The target was acyl carrier protein from Bacillota.

Target sequence: MQEFFEIVRKILAEQLSRDESEITMESTFEELEADSIDIVEMIMALEDIYNLEFPEDDLEDYSNLGDLVKALYEYLQQVQK

Starting nanobody, numbered sequentially along the chain: EVQLVESGGGLVKPGGSLRLSCAASGFKFKISIMAWFRQAPGKEREFVSAIDFRGDTLYADSVKGRFTISRDNAKNSLYLQMNSLRAEDTAVYYCAAAKTRRLRPLGPEDVKYWGQGTLVTVSS

Modelled complex:
């Protein structure tokens, strides 16, 4: 989990031109000024890193980063087993 | 409720042009892959063109260089500019929203939502 979040933090910081320290598991996408396109781009970047496609649910509808990270991590654990 | 409503079809002579429009509502248009398909009489529905949220495009070989797909996220609208029309372009044209996030050649099975279609007839 912590290692996965660090990867997410680096991707999102680069995409939003923010310092990594501004991004925590408690952050909201509103606070980060991230829109649905930013979220989709982050998801697609993670897909490239792990060479997989996450489910096509409404992943961009999360308001809280930590909740999205948990959902993505849970999927990764299922696929890696 | 999801709606995709096509317009702009009609009768045109070979070599002519038409511009199709599709008004979308009821889903997150700006992050969706949008596409045009067409179905000629007695044939299966075939892929024409797609555009992703970044504005990157794909075209079927048969329309490449003649058709241009575009989108306007502020108006939730998809467009198809059709130039140098030929008789074989005669078909019902469908607006479509794809299931996927990634731009790739699409079959009908990759489509989440369909419009009702607009008829394009290319005849002398």
């Amino acid at each position: 989990m912590q290692e996965f979040f660090e990867i997410v933090r680096k991707i999102l910081a680069e995409q939003l031109s923010r310092d990594e320290s501004e991004i925590t598991m408690e952050s909201t996408f509103e606070e980060l000024e991230a829109d649905s396109i930013d979220i989709v781009e982050m998801i697609m970047a993670l897909e490239d890193i792990y060479n997989l496609e996450f489910p096509e649910d409404d992943l961009e509808d999360y308001s809280n980063l930590g909740d999205l990270v948990k959902a993505l991590y849970e999927y990764l654990q299922q696929v890696q087993k | 409720e999801v709606q995709l409503v096509e317009s702009g079809g009609g009768l045109v002579k070979p070599g002519g042009s038409l511009r199709l429009s599709c008004a979308a509502s009821g889903f997150k248009f700006k992050i969706s892959i949008m596409a045009w398909f067409r179905q000629a009489p007695g044939k299966e529905r075939e892929f024409v063109s797609a555009i992703d949220f970044r504005g990157d495009t794909l075209y079927a070989d048969s329309v490449k260089g003649r058709f241009t797909i575009s989108r306007d996220n502020a108006k939730n609208s998809l467009y198809l500019q059709m130039n140098s029309l030929r008789a074989e372009d005669t078909a019902v044209y469908y607006c479509a929203a794809a299931k996927t996030r990634r731009l790739r050649p699409l079959g009908p099975e990759d489509v989440k939502y369909w419009g009702q279609g607009t008829l394009v007839t290319v005849s002398s």

None of these binders was made or assayed, so all structures and binding effects are predictions.

The first mutant, Arg101 to Tyr with Arg104 to Pro and Asp110 to Gly, scored below the starting design, which remained the parent. In the binder's CDR3, Arg101 had formed a salt bridge with target Glu47, and Arg104 with target Glu53, while Asp110 had no stable contact. The mutant could not be placed reliably. Removing positive charge from beside an acidic surface was a plausible cost, but no single swap could be blamed.

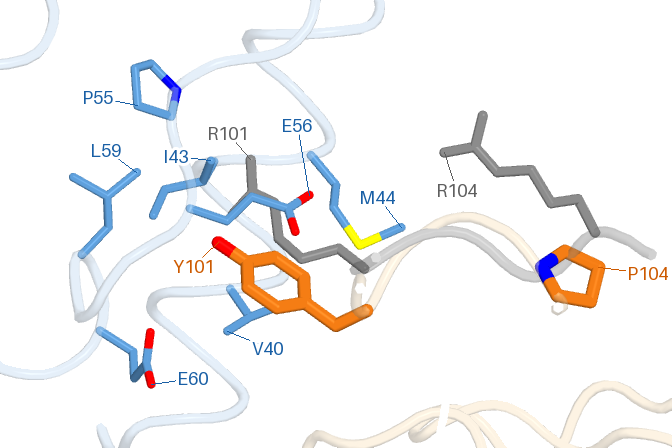
Arg101 to Tyr and Arg104 to Pro, with old side chains in gray, new ones in orange and target residues, including Ile43, Met44 and Glu60, in blue. In every panel, a dashed line is a polar contact in that particular model; the description keeps to bonds found in a majority of the models.

Swapping Ile31 to Thr, Phe53 to His and Arg101 to Tyr was predicted to improve binding, and this mutant became the parent. In CDR1, Thr31 kept isoleucine's packing against target Ser36, Ile37, Val40 and Glu60 and added a hydrogen bond to Glu60. In CDR2, His53 stayed on target Ile37, Val40 and Met44 and hydrogen-bonded to Glu41, which phenylalanine had only rested against. Tyr101 gave up the bridge to target Glu47 but covered Val40, Ile43, Met44, Leu59 and Glu60, bonding to Glu60 and the Leu59 backbone. Each new residue thus combined nonpolar packing with a bond to a nearby acid, which probably explained their joint gain.

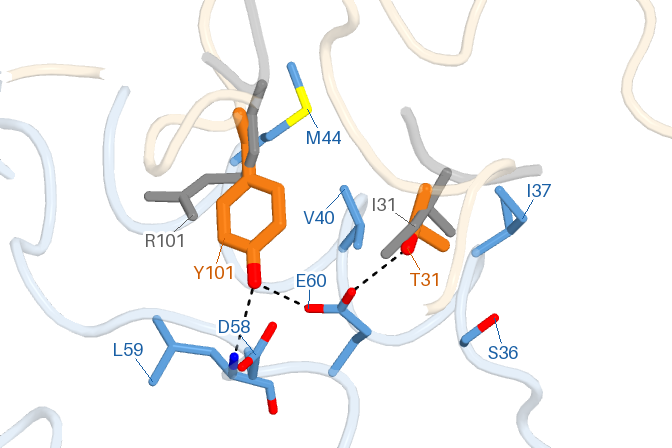
Arg101 to Tyr and Ile31 to Thr, with target Ser36, Ile37, Val40, Met44, Leu59 and Glu60.

A mutant carrying Thr31 to Ile, Asp56 to Asn and Leu58 to Glu scored below the new parent. Ile31 packed as threonine had but could not hydrogen-bond to target Glu60, and binder Tyr101 lost its bond to the target's Leu59 backbone. The CDR2 positions 56 and 58 made no lasting contact before or after, leaving the missing hydroxyl as the likeliest cause.

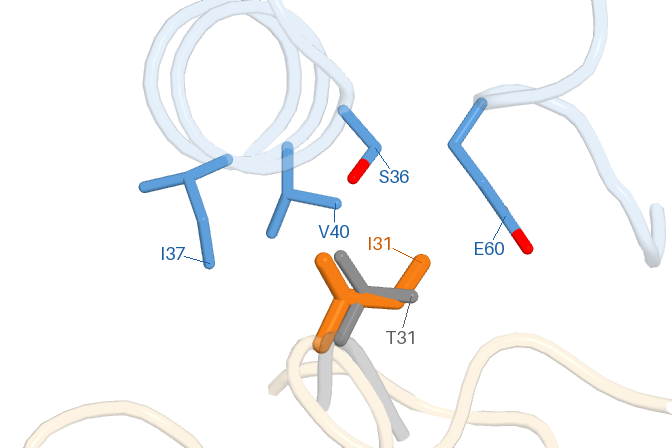
Thr31 to Ile beside target Ser36, Ile37, Val40 and Glu60.

Tyr101 to Pro, on its own, was expected to hurt binding badly. No dependable pose emerged. Proline has neither tyrosine's reach across target Val40, Ile43 and Met44 nor its hydrogen-bond donors, and it may also have bent CDR3.

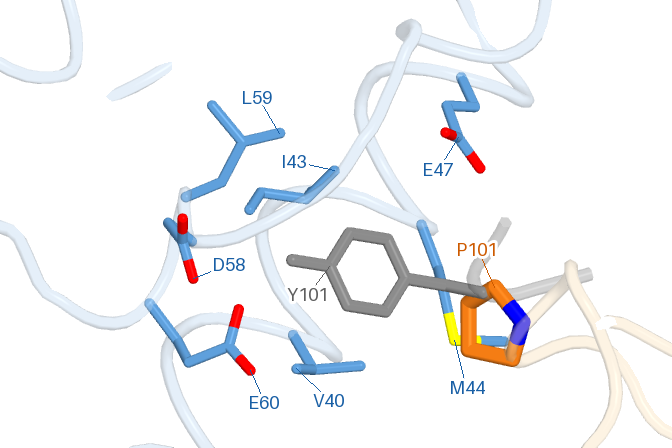
Tyr101 to Pro, with target Val40, Ile43, Met44 and Glu60.

Together, Thr31 to Ile, Lys99 to Arg and Arg104 to Pro scored far below the parent. The old residues had engaged target Glu60, Asp57 and Glu53, respectively, and the mutant's placement was too uncertain to read new contacts. Losing both the threonine hydroxyl and the charge at 104 could have accounted for the drop, although the effects were not separable.

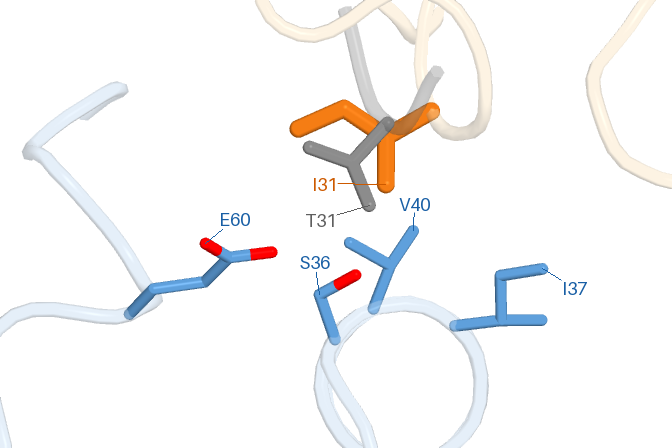
Thr31 to Ile, shown with target Ser36, Ile37, Val40 and Glu60.

The combination of Lys30 to Val, Arg102 to Lys and Arg104 to Lys was predicted to impair binding. Val30 only grazed target Ile37, where lysine had packed, and Lys104 preserved the bridge to target Glu53. The larger change in contacts was at 102: arginine had bridged target Glu47 and Asp48 and bonded to the Met44 backbone, and of these links lysine kept only the Asp48 bridge. Charge alone seemed a poor substitute for arginine's broad guanidinium group, which can serve several partners at once.

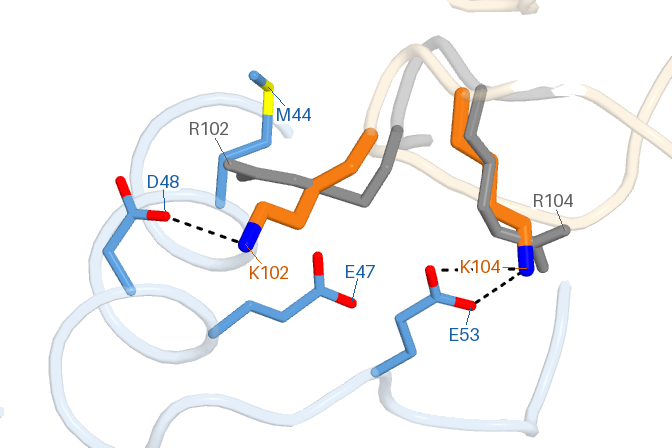
Arg102 to Lys and Arg104 to Lys, with target Met44, Glu47, Asp48 and Glu53.

The single swap of Arg104 to Ser scored below the parent. Short, neutral serine lost the salt bridge to target Glu53, and binder Thr100 and Arg102 also lost touch with that glutamate. Arg104 therefore appeared to support its neighbors' contacts as well as making its own.

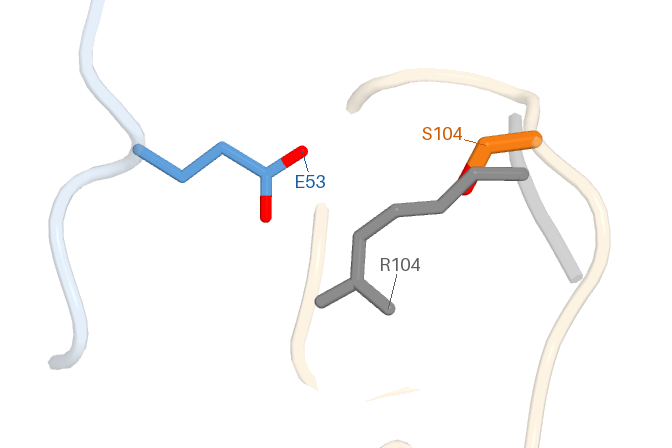
Arg104 to Ser and target Glu53.

Changing Tyr101 to Asn was expected to hurt binding. Asparagine touched only target Met44, giving up the rest of tyrosine's packing and its hydrogen bonds to Leu59 and Glu60. A polar group was apparently not enough without a large ring to span the hydrophobic patch.

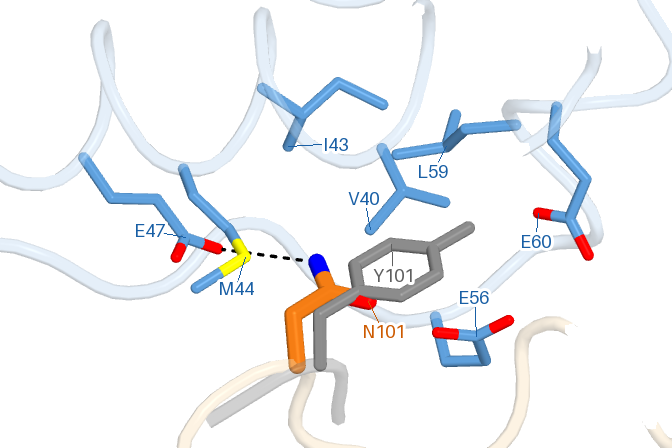
Tyr101 to Asn, with target Val40, Ile43, Met44, Leu59 and Glu60.

With Arg102 to Gly, the binder scored far below the parent. Glycine removed the side chain that had paired with target Glu47 and Asp48 and lain against Met44, and the complex no longer had a well-defined arrangement. This suggested that Arg102 was an anchor, though added loop flexibility may have contributed.

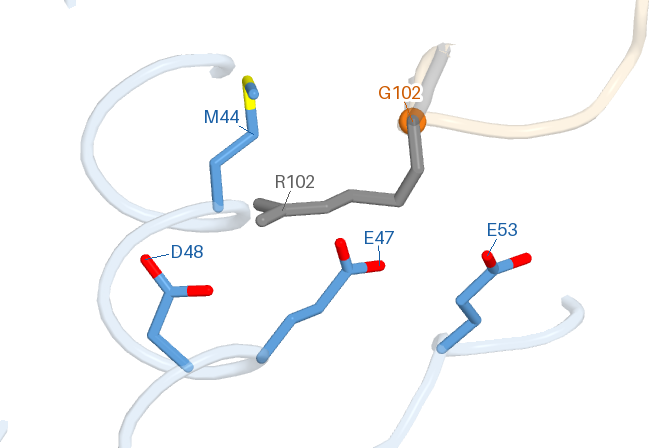
Arg102 to Gly, laid onto the parent's pose, with target Met44, Glu47, Asp48 and Glu53.

Asp56 to Asn, Ala98 to Gly and Leu103 to Pro were jointly predicted to impair binding severely. None of the original residues touched the target consistently, and the mutant had no trustworthy pose, so contacts did not explain the result. Glycine and proline might have disturbed the CDR3 shape that presented Tyr101 and Arg102.

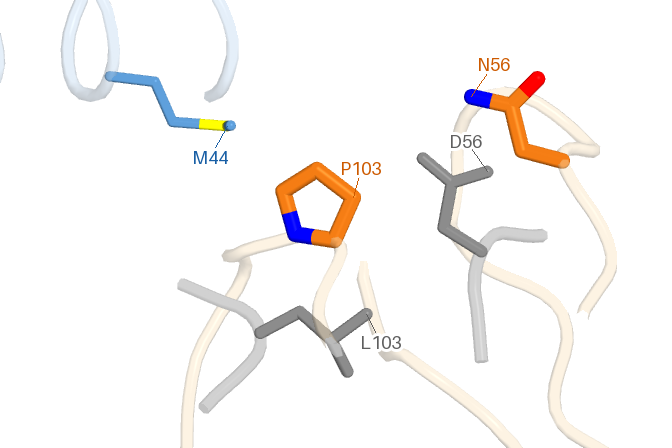
Leu103 to Pro and Asp56 to Asn, with target Met44.

Lys99 to Arg, made alone, scored above the parent and was carried forward. Lysine had merely rested against target Asp57, whereas arginine added a salt bridge, probably through its longer reach. Binder Tyr113 also gained a hydrogen bond to target Asp58, as did binder Lys28 to the target's Glu60 backbone. The earlier drop in a mutant containing Arg99 thus probably came from the accompanying swaps.

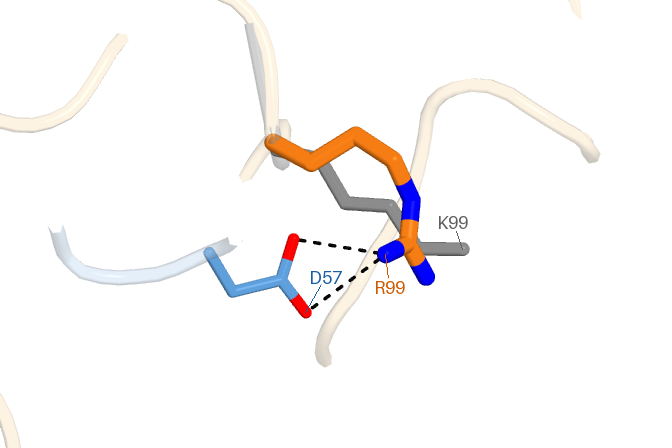
Lys99 to Arg beside target Asp57.

A mutant with Lys28 to Glu, Thr31 to Val and Arg104 to Lys scored below this parent. Glu28 lost the bridge to target Asp61 and put a negative charge against Glu60. Val31 matched threonine's shape and packing but lacked its hydrogen bond, while Lys104 still paired with target Glu53. Either CDR1 swap could have been responsible, and a bridge gained between binder Lys30 and target Asp35 did not compensate.

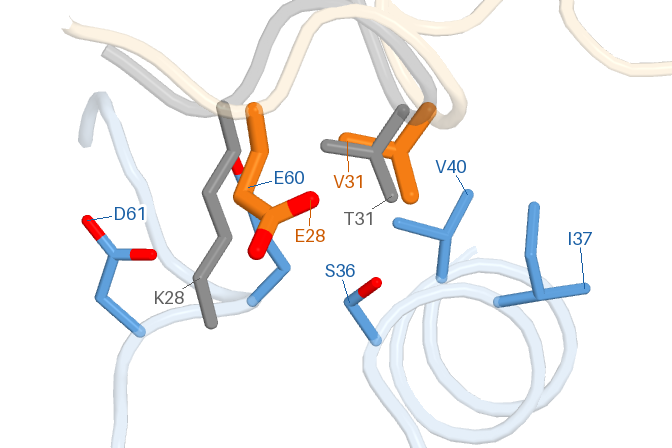
Thr31 to Val and Lys28 to Glu, with target Ser36, Ile37, Val40, Glu60 and Asp61.

Pairing His53 to Phe with Glu109 to Asp was expected to hurt binding. Phenylalanine covered target Ile37, Val40 and Met44 as histidine had, but offered Glu41 no hydrogen bond, and binder Lys28, Arg99 and Arg102 each lost some contact. Since position 109 made no steady contact either way, the result pointed toward a preference for a polar ring at 53.

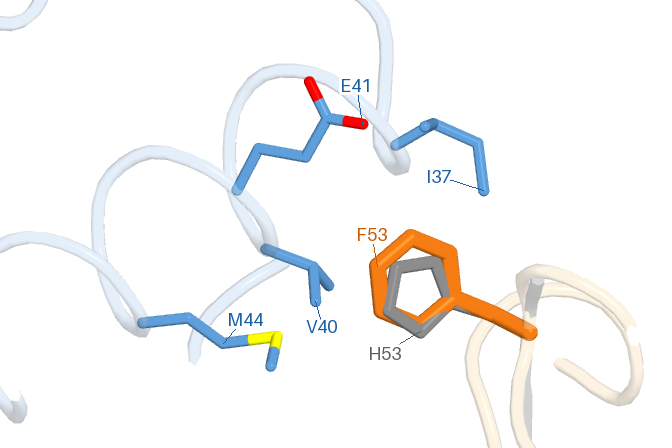
His53 to Phe, with target Ile37, Val40, Glu41 and Met44.

The swaps Ala98 to Gly, Arg99 to Lys and Tyr101 to Arg were predicted to impair binding. Position 98 still had no regular partner, and Lys99 let go of target Asp57. Arg101 lay across target Val40, Ile43 and Met44 but bonded to Glu47 and the Phe54 backbone instead of Leu59 and Glu60. Even on this acidic target, a salt bridge at 101 did not offset the combined losses.

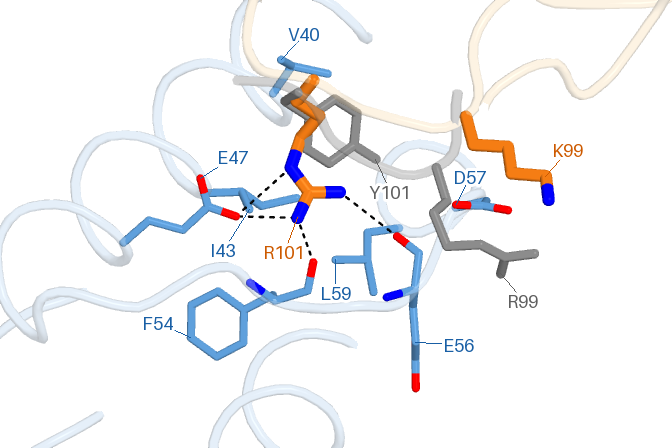
Tyr101 to Arg and Arg99 to Lys, with target Val40, Ile43, Glu47, Phe54 and Asp57.

Arg54 to Lys together with Tyr101 to Lys scored far below the parent. Arg54 in CDR2 had formed a salt bridge with target Glu41, and the mutant's pose was too doubtful to show whether lysine kept it. Given the other replacements of Tyr101, losing the ring was probably part of the cost.

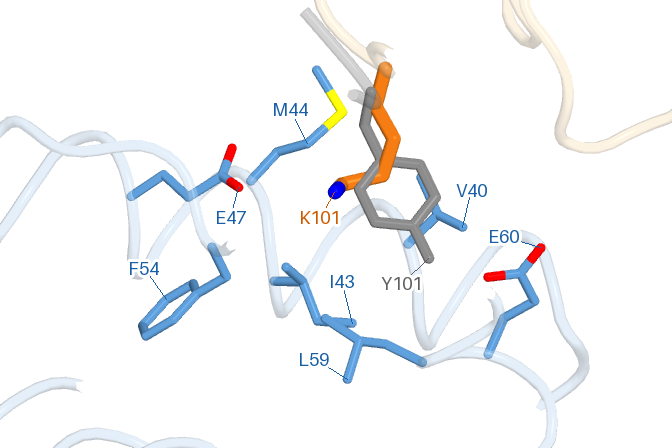
Tyr101 to Lys, with target Val40, Ile43, Met44, Glu47 and Glu60.

The lone swap of Asp56 to Ser scored about level with the parent and was not kept. Neither side chain held a contact with the target, and removing a negative charge here brought no evident benefit.

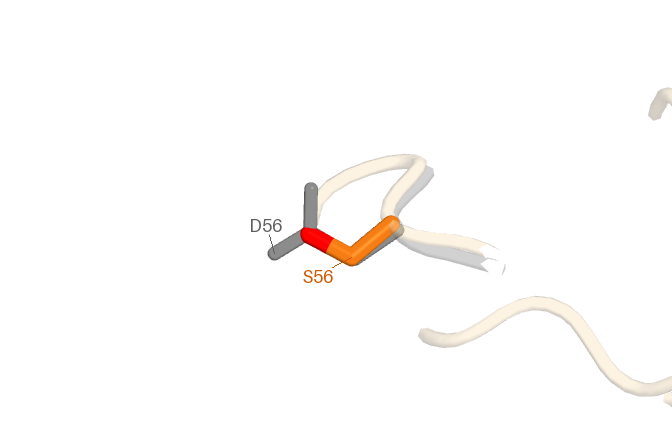
Asp56 to Ser, with no target residue near enough to draw.

Changing Arg102 to Ser and Lys112 to Ala was expected to hurt binding greatly. Arg102 had bridged target Glu47 and Asp48, while Lys112 had bridged target Asp58 and leaned on Asp57. The mutant found no convincing placement, consistent with CDR3 losing its hold on both acidic patches.

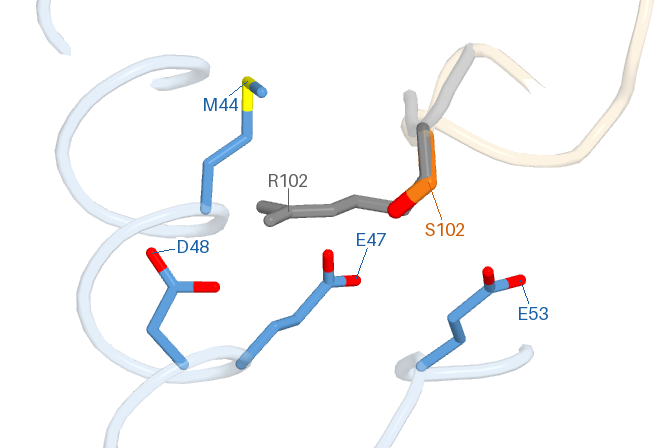
Arg102 to Ser, overlaid on the parent's pose, with target Met44, Glu47, Asp48 and Glu53.

A mutant combining Thr31 to Ile, Ile33 to Leu and Arg104 to Pro scored far below the parent. Ile31 kept its packing without the hydrogen bond to target Glu60, and Pro104 abandoned target Glu53. Binder Lys28 and Arg99 also lost contacts, while position 33 had no persistent partner in either form. The polar losses at 31 and 104 may have added up, perhaps with strain from proline.

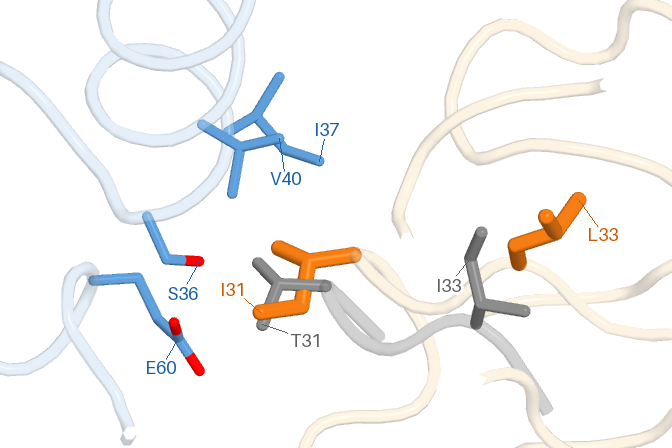
Thr31 to Ile and Ile33 to Leu, with target Ser36, Ile37, Val40 and Glu60.

Lys28 to Asn with Ile33 to Thr was predicted to improve binding greatly, and both swaps were kept. Asn28 made a hydrogen bond to target Ser36 in place of lysine's wider contacts, including the Asp61 salt bridge. Thr33, like isoleucine, had no stable contact. These changes did not explain so large a gain, and neither swap was tried alone.

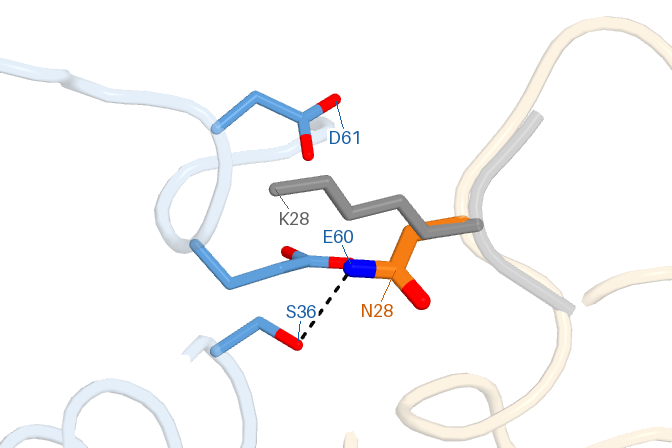
Lys28 to Asn, with target Ser36, Glu60 and Asp61.

That mutant was the best design overall and scored far above the start, with a confidently predicted interface. It carried Lys28 to Asn, Ile31 to Thr, Ile33 to Thr, Phe53 to His, Lys99 to Arg and Arg101 to Tyr.

Final sequence: EVQLVESGGGLVKPGGSLRLSCAASGFNFKTSTMAWFRQAPGKEREFVSAIDHRGDTLYADSVKGRFTISRDNAKNSLYLQMNSLRAEDTAVYYCAAARTYRLRPLGPEDVKYWGQGTLVTVSS

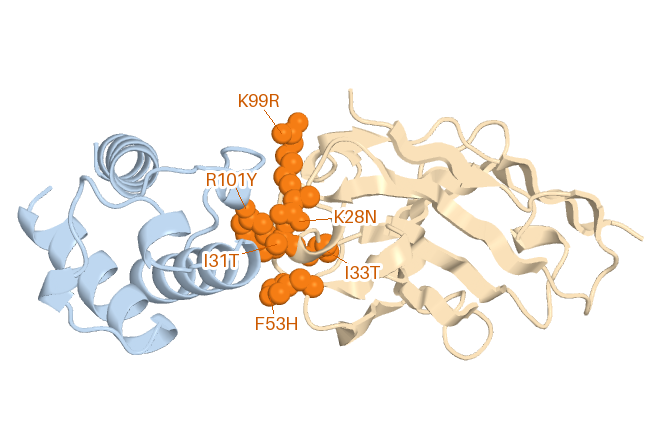
The whole final complex, with the target in pale blue, the binder in pale orange and side chains that differ from the start as orange spheres.

The predictions favored a binder that covered the target's helical patch of Ile37, Val40, Ile43 and Met44 with side chains also able to hydrogen-bond to the bordering Glu41 and Glu60. That meant tyrosine at 101 and, on evidence from combined swaps, a small hydroxyl-bearing residue at 31 and a polar ring at 53. Around this core they favored well-placed arginines: at 102 for target Glu47 and Asp48, at 104 for Glu53 and at 99 for Asp57. Binder Arg54 and Lys112 supplied further salt bridges but were never changed alone, and Asn28 and Thr33 were supported only as a pair. The predictions argued against replacing Tyr101, shortening the CDR3 arginines, making 31 or 53 purely hydrophobic, and introducing proline or glycine into CDR3.